Substitutions in an antibody Fv against a Parachela Ig-like domain-containing protein

The target is an Ig-like domain-containing protein from Parachela: MSAPKFESNLSPKKSEVIEMSGARFLAKVSGNPKPKIQWFKNDEPLVIVDARHSKLHIIEESDGTVGLNFVESAADDDATYKCVATNEHGKAESQCDLMVEAMPEAMKAQFK

The starting Fv, numbered sequentially along each chain, is: VH: EVQLQQSGAELVKPGASVKLSCTASGFTSTRSYDHWVKQRPEQGLEWIGRIKPSKGSTKYDPKFQGKATITADTSSNSAYLQLSSLTSEDTAVYYCSREENHYGLEYWGQGTLVTVSA VL: DIQMTQSPSSLSASLGGKVTITCKASQDIRDLLAWYQHKPGKGPRLLIHYADILQPGIPSRFSGSGSGRDYSFSISNLEPEDIATYYCLQELGIWTFGGGTKLEIK

Co-folded model of the target and the binder:
Amino acid sequence: MSAPKFESNLSPKKSEVIEMSGARFLAKVSGNPKPKIQWFKNDEPLVIVDARHSKLHIIEESDGTVGLNFVESAADDDATYKCVATNEHGKAESQCDLMVEAMPEAMKAQFK
Amino acid sequence: EVQLQQSGAELVKPGASVKLSCTASGFTSTRSYDHWVKQRPEQGLEWIGRIKPSKGSTKYDPKFQGKATITADTSSNSAYLQLSSLTSEDTAVYYCSREENHYGLEYWGQGTLVTVSA
Amino acid sequence: DIQMTQSPSSLSASLGGKVTITCKASQDIRDLLAWYQHKPGKGPRLLIHYADILQPGIPSRFSGSGSGRDYSFSISNLEPEDIATYYCLQELGIWTFGGGTKLEIK
Repeated sequence: MSAPKFESNLSPKKSEVIEMSGARFLAKVSGNPKPKIQWFKNDEPLVIVDARHSKLHIIEESDGTVGLNFVESAADDDATYKCVATNEHGKAESQCDLMVEAMPEAMKAQFK
Repeated sequence: EVQLQQSGAELVKPGASVKLSCTASGFTSTRSYDHWVKQRPEQGLEWIGRIKPSKGSTKYDPKFQGKATITADTSSNSAYLQLSSLTSEDTAVYYCSREENHYGLEYWGQGTLVTVSA
Repeated sequence: DIQMTQSPSSLSASLGGKVTITCKASQDIRDLLAWYQHKPGKGPRLLIHYADILQPGIPSRFSGSGSGRDYSFSISNLEPEDIATYYCLQELGIWTFGGGTKLEIK
């Protein structure tokens, strides 16, 4: 029985991408019982409106790997993201920042 | 261990304003939120809103927009609830609570009774 | 706003018995739900967070379960100090308490 611990924190801690580009954050969480994972965006619960059409996927694997995968980033994704791990013995968190830069107008014409 | 001490009971007239305080002793964190909760006589609990003292950002239940104003002073480790244009509906016990990060409302003050009487 | 329907509003049970209280949300709240005990003259006490995570120092006879919109809270082996009003609280969006359940022990 052990409190949650981030054996590795969310990485990269900061990522700067141009919109439409991908981004990924991964961490490793330990704890017994296996911790429950909750994600927050700018201090509010992370909301994914339609998982089948979302460009953002939550990663949670049996080996303790947790993360966020942005298939193609948008301006609205620019935020601080926090992963909170909880069990009956304690709580832990790790955070990361995604910065999304606007796409130059010339490049926008190419993506039709 | 965090302990929350709330200001004393208030007896006020309709139409007035009142400002309640909540002072934390012990640990202070940039990841903390201070919440306010209302309980009218013989009624249940109602969440009013919260403030993140490190940023000054607030969030309110729409029912309390214009009625309640939550502020904080990080130097004194205190949060405040101001209630304006008081009516009999504002007669209640008001609780403050501190949430460390997103760990739930673990710490609570003792409550402050506000009585609005003509 | 997310509406929380807590049932029952009151109940009476015997020492050593078991009670179950439910909360139903108007939408999926993804386990962002907590259970509180409230006794007159004191601030509420957090018992369970994120639907089923028992807080440190809370006896294991308190438990929570559920997911989505439907959540349950149970107290087994009822003791006299369990006389209180119990509330659920959802933490998605605008935070909302359930209407409360007043527990009496006969």

All structures and changes in binding described here are computed, not measured.

The first variant changes heavy tyrosine 33 to tryptophan and light tyrosine 50 to lysine. Heavy Tyr33 hydrogen-bonds to target Asp43, while light Tyr50 makes a backbone hydrogen bond with target Lys36 and rests against Gln38 and Thr86. Predicted binding resembles that of the baseline, the starting Fv, which stays. The tryptophan touches Asp43 without the hydrogen bond, and the lysine keeps the tyrosine's contacts and adds a hydrogen bond to Gln38, so gains and losses may cancel.

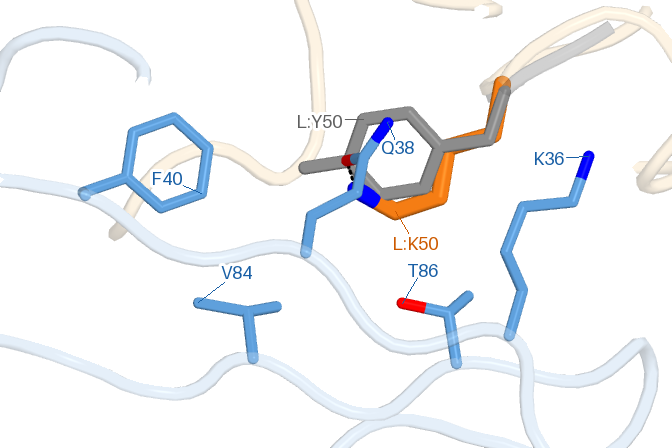
Light tyrosine 50 to lysine near target Lys36, Gln38 and Thr86, with the old side chain gray, the new one orange and target residues blue. These views use one predicted model apiece and draw its polar contacts as dashes; the description keeps to bonds found in a majority of the models.

Next comes heavy asparagine 101 to aspartate, in CDR-H3, where the asparagine hydrogen-bonds to target Lys82. Against the baseline, this variant is predicted to bind tighter, and it is carried forward. Aspartate has nearly the same shape but turns the hydrogen bond into a salt bridge, which apparently outweighs the like charge of nearby target Glu93.

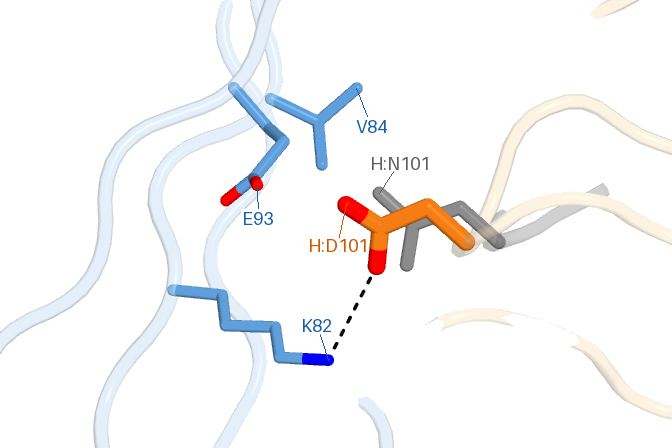
Heavy asparagine 101 to aspartate, with target Lys82, Val84 and Glu93.

Light arginine 30 to histidine replaces a CDR-L1 residue that only grazes target Gln38 in this baseline. The predicted effect is to strengthen binding, and the substitution is kept. Histidine settles against target Val47, a nonpolar loop residue that probably suits a compact ring better than a long, charged chain.

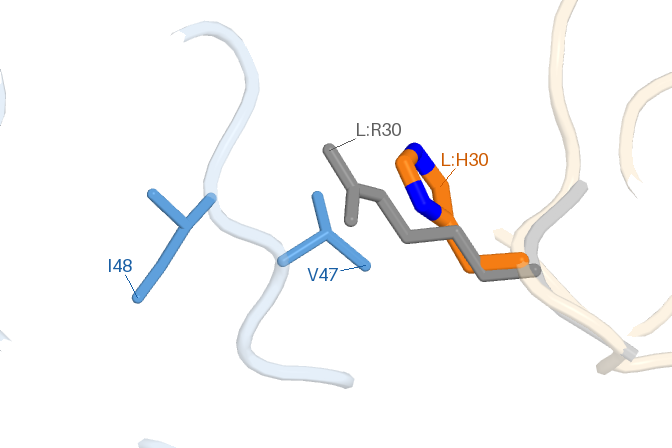
Light arginine 30 to histidine, with target Val47 and Ile48.

Heavy arginine 31 to lysine is paired with heavy tyrosine 33 to phenylalanine. The arginine forms a salt bridge with target Glu93 but lies close to the positive Lys82, and the tyrosine hydrogen-bonds to target Asp43. The pair comes out better than the baseline in the prediction, and both are kept. Lysine holds the bridge without crowding Lys82, and phenylalanine stays against Asp43 without the hydroxyl. Reduced repulsion could explain the gain, but neither substitution is tested alone.

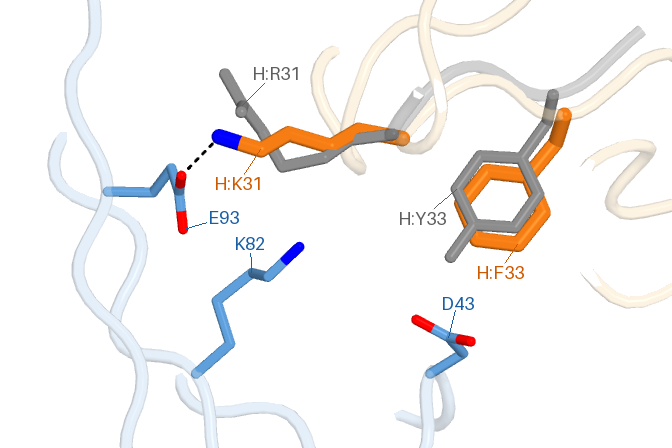
Heavy arginine 31 to lysine and heavy tyrosine 33 to phenylalanine, with target Asp43, Lys82 and Glu93.

In CDR-H3, heavy histidine 102 to phenylalanine comes with heavy tyrosine 103 to glycine. The histidine lies against target Phe40 and Asp43, and the tyrosine covers target Val84, Thr86 and Lys91. The variant seems to bind about as strongly as the baseline in the model, and is not kept. Phenylalanine also reaches Lys82, while glycine retains only a faint contact with Lys91. The new ring may offset the lost one, or the tyrosine may matter less than its contacts suggest.

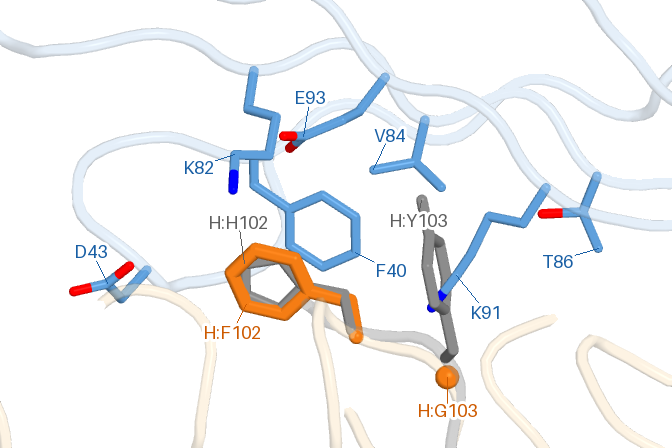
Heavy histidine 102 to phenylalanine and heavy tyrosine 103 to glycine, with target Phe40, Asp43, Lys82, Val84, Thr86 and Lys91.

Heavy threonine 30 to proline alters a CDR-H1 position with no lasting hold on the target. The calculation suggests unchanged binding, and the baseline stands. Proline makes no stable contact either, and the loop appears to tolerate its rigidity.

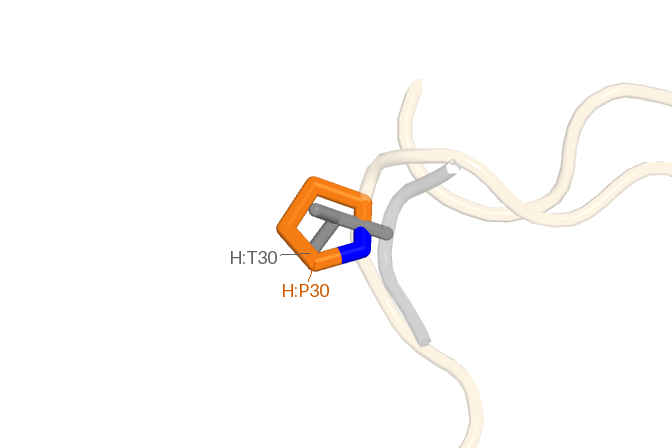
Heavy threonine 30 to proline, with no target residue near enough to draw.

Another variant combines heavy glutamate 106 to glutamine with light isoleucine 53 to aspartate. The glutamate forms a salt bridge with target Lys91, and the isoleucine touches target Asn87. Predicted binding trails the baseline by a wide margin, and the pair is dropped. Glutamine hardly reaches Lys91, and although the aspartate pairs with target Lys36, light Asp31 loses its own bridge to that lysine. The new charge thus seems only to displace a partner, while the Lys91 bridge and a nonpolar contact go unreplaced.

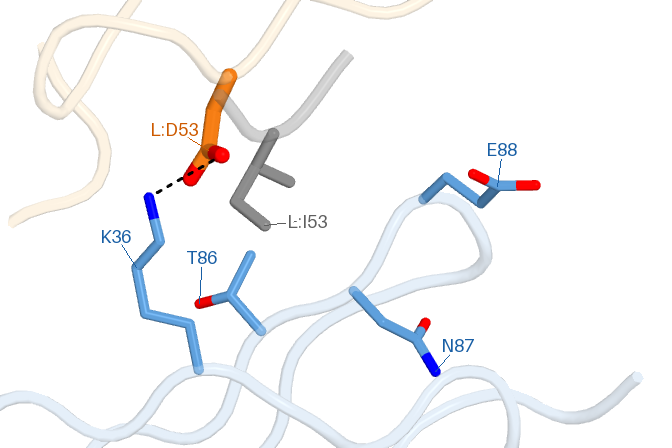
Light isoleucine 53 to aspartate, with target Lys36, Thr86, Asn87 and Glu88.

Heavy phenylalanine 33 to lysine and light leucine 32 to isoleucine replace residues resting on target Asp43 and Pro45, respectively. This variant is predicted to bind more weakly than the baseline and is set aside. The lysine bridges to Asp43 and bonds to its backbone, but heavy Lys55 and Arg50 lose those same interactions, which suggests competition for a well-supplied site. Isoleucine still touches Pro45, though its branching may fit less well.

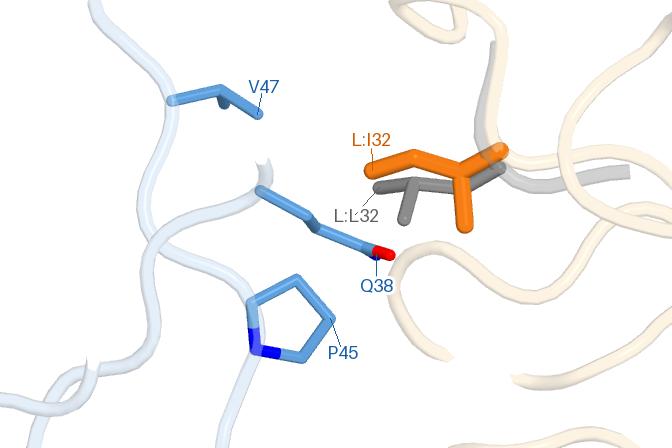
Light leucine 32 to isoleucine, with target Gln38, Pro45 and Val47.

Light histidine 30 to phenylalanine accompanies light leucine 54 to glutamine. The histidine sits against target Val47, and the leucine just brushes target Glu88. Together they are expected to leave binding as it is, so neither is kept. Phenylalanine extends to target Val49 and glutamine stays marginal, suggesting that either ring serves at light 30.

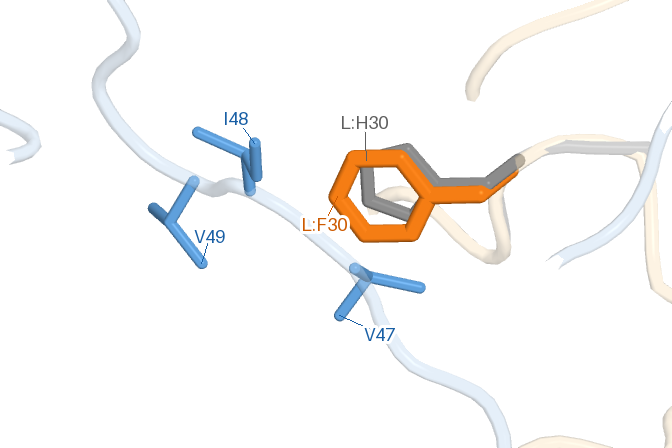
Light histidine 30 to phenylalanine, with target Val47, Ile48 and Val49.

Heavy tyrosine 103 to histidine is tried with light leucine 32 to methionine. The tyrosine spans target Val84, Thr86 and Lys91, and the leucine meets target Pro45. The prediction rates the variant equivalent to the baseline, which remains. Histidine hydrogen-bonds to target Lys91 and Glu93, and methionine touches target Phe40 as well as Pro45. Losing the ring's contact with Val84 and Thr86, and the bridge from heavy Lys55 to target Asp43, may balance these gains.

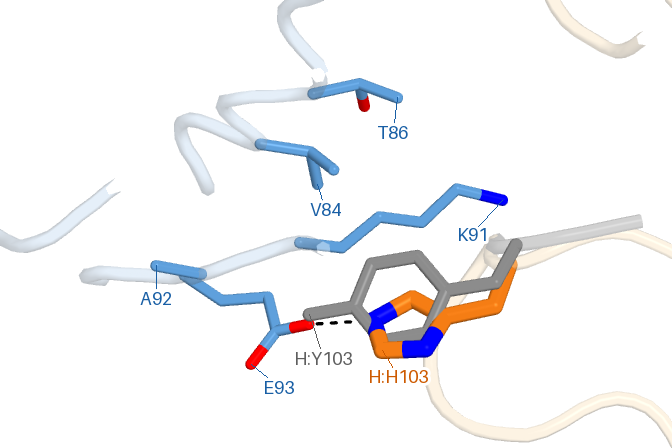
Heavy tyrosine 103 to histidine, with target Val84, Thr86, Lys91 and Glu93.

Heavy lysine 31 to asparagine replaces a salt-bridge partner of target Glu93. In the model, the variant appears to bind about as well as the baseline, and lysine stays. Asparagine only skims target Lys82, Glu93 and Gln95, so the bridge probably contributes little.

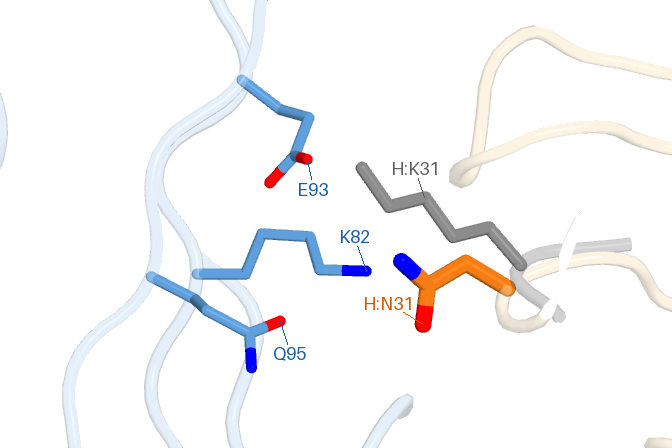
Heavy lysine 31 to asparagine, with target Lys82, Glu93 and Gln95.

Light glutamate 91 to tyrosine changes a CDR-L3 residue in slight contact with target Pro45. The calculation points to poorer binding, and the variant is discarded. Tyrosine makes little contact itself, while light Leu92 leaves Pro45 and light Tyr50 shifts from target Thr86 toward Lys36 and Ile37. The bulky ring may be unsettling its neighbors.

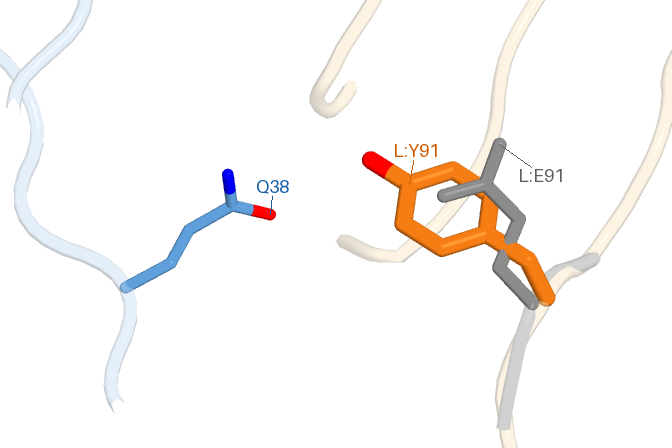
Light glutamate 91 to tyrosine, with target Gln38.

Heavy tyrosine 103 to isoleucine is combined with light aspartate 52 to glutamine. The tyrosine lies across target Val84, Thr86 and Lys91, and the aspartate forms a salt bridge with target Lys36. Predicted binding falls short of the baseline, which is retained. Isoleucine misses Val84, glutamine scarcely meets Lys36, and heavy Asp101 loses its bridge to target Lys82. Since even glycine is tolerated at heavy 103 in another pairing, the lost bridges are the likelier cause.

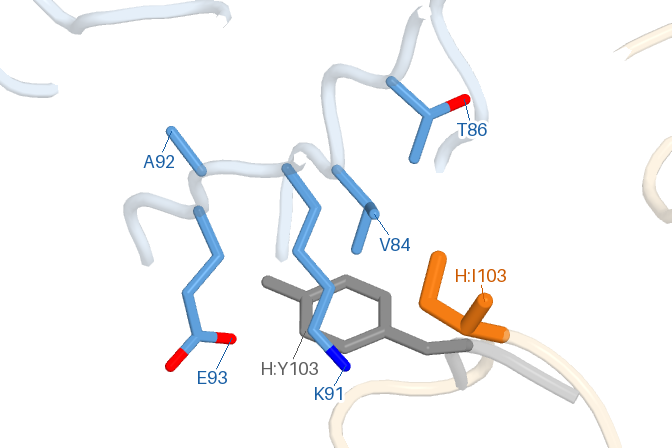
Heavy tyrosine 103 to isoleucine, with target Val84, Thr86 and Lys91.

Within CDR-L2, light aspartate 52 to tyrosine and light isoleucine 53 to methionine replace a bridge to target Lys36 and a contact with target Asn87. Of variant and baseline, the variant is the weaker predicted binder and is not kept. Tyrosine leans on Lys36 without a countercharge, and methionine adds target Thr86. As with glutamine at light 52, light Tyr50 loses its backbone hydrogen bond to Lys36, so the aspartate may help hold this region in place.

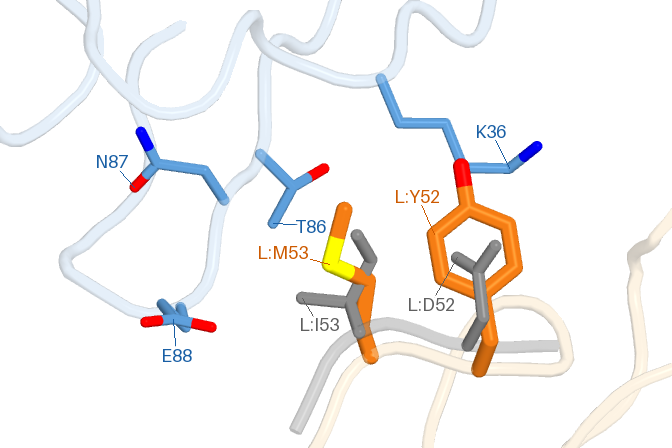
Light aspartate 52 to tyrosine and light isoleucine 53 to methionine, with target Lys36, Thr86 and Asn87.

Light leucine 32 to threonine changes a side chain lying against target Pro45. Its computed effect is to weaken binding, so leucine stays. Threonine still meets Pro45, but light Leu92 loses target Val47 and heavy Lys55 loses target Asp43. Both threonine and isoleucine branch next to the backbone, which may suit this spot less than the reach of leucine or methionine.

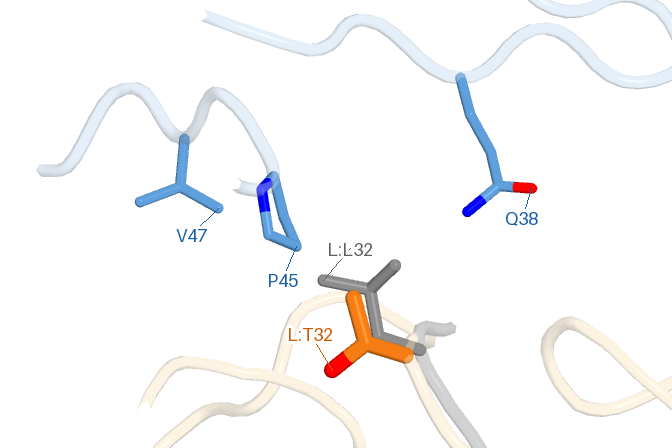
Light leucine 32 to threonine, with target Gln38, Pro45 and Val47.

Heavy lysine 59 to asparagine is paired with heavy histidine 102 to valine. The lysine bridges to target Glu44, and the histidine touches target Phe40 and Asp43. The prediction puts the variant far below the baseline, and it is dropped. Asparagine makes no lasting contact, valine keeps only Phe40, and heavy Lys52 and Lys55 lose contacts with Asp43, which now lies near the like charge of heavy Asp101. The grip on this acidic loop appears to loosen, though either substitution could be responsible.

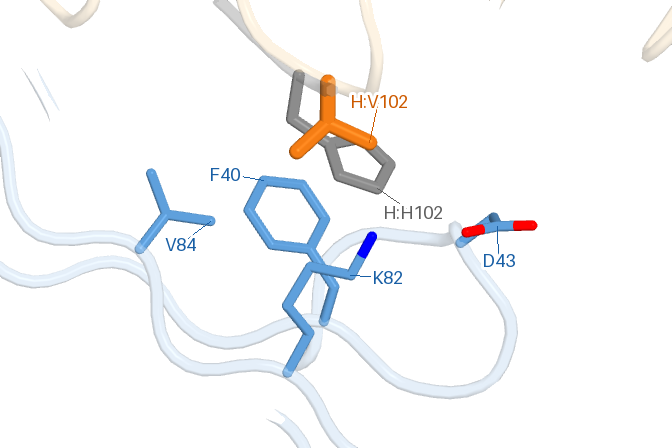
Heavy histidine 102 to valine, with target Phe40, Asp43, Lys82 and Val84.

The best design overall carries heavy Lys31, Phe33 and Asp101 and light His30. It has a confidently modelled interface and is predicted to bind far better than the starting Fv: VH: EVQLQQSGAELVKPGASVKLSCTASGFTSTKSFDHWVKQRPEQGLEWIGRIKPSKGSTKYDPKFQGKATITADTSSNSAYLQLSSLTSEDTAVYYCSREEDHYGLEYWGQGTLVTVSA VL: DIQMTQSPSSLSASLGGKVTITCKASQDIHDLLAWYQHKPGKGPRLLIHYADILQPGIPSRFSGSGSGRDYSFSISNLEPEDIATYYCLQELGIWTFGGGTKLEIK

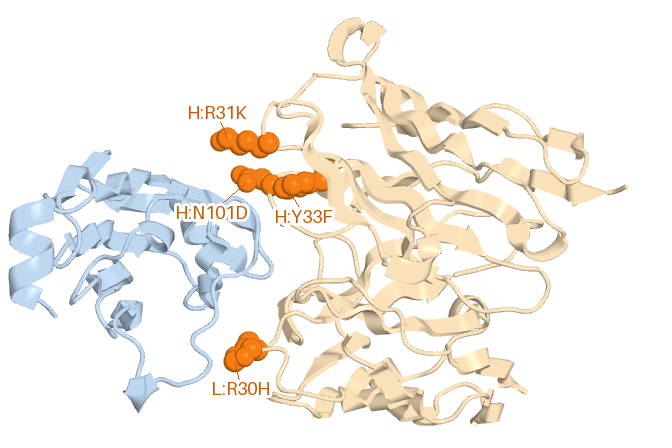
The final complex, with the target pale blue, the binder pale orange and side chains that differ from the start as orange spheres.

The predictions favor a binder that matches this target's charges without crowding them. The acidic loop at target Asp43 and Glu44 is met by heavy Arg50, Lys52, Lys55 and Lys59, with rings at heavy 33 and 102. The target's strand lysines call for carboxylates: heavy Asp101 for Lys82, heavy Glu106 for Lys91, and light Asp31 and Asp52 for Lys36. Among these, only Asp101 is tested alone. Target Pro45 and Val47 suit leucine or methionine at light 32 and a ring at light 30, while heavy 30, 31 and 103 look more forgiving. The predictions argue against extra charges aimed at the already paired Asp43 or Lys36, neutral residues at heavy 59, heavy 106 or light 52, side chains that branch next to the backbone at light 32 or heavy 102, and a bulky ring at light 91, though most of these warnings rest on paired substitutions.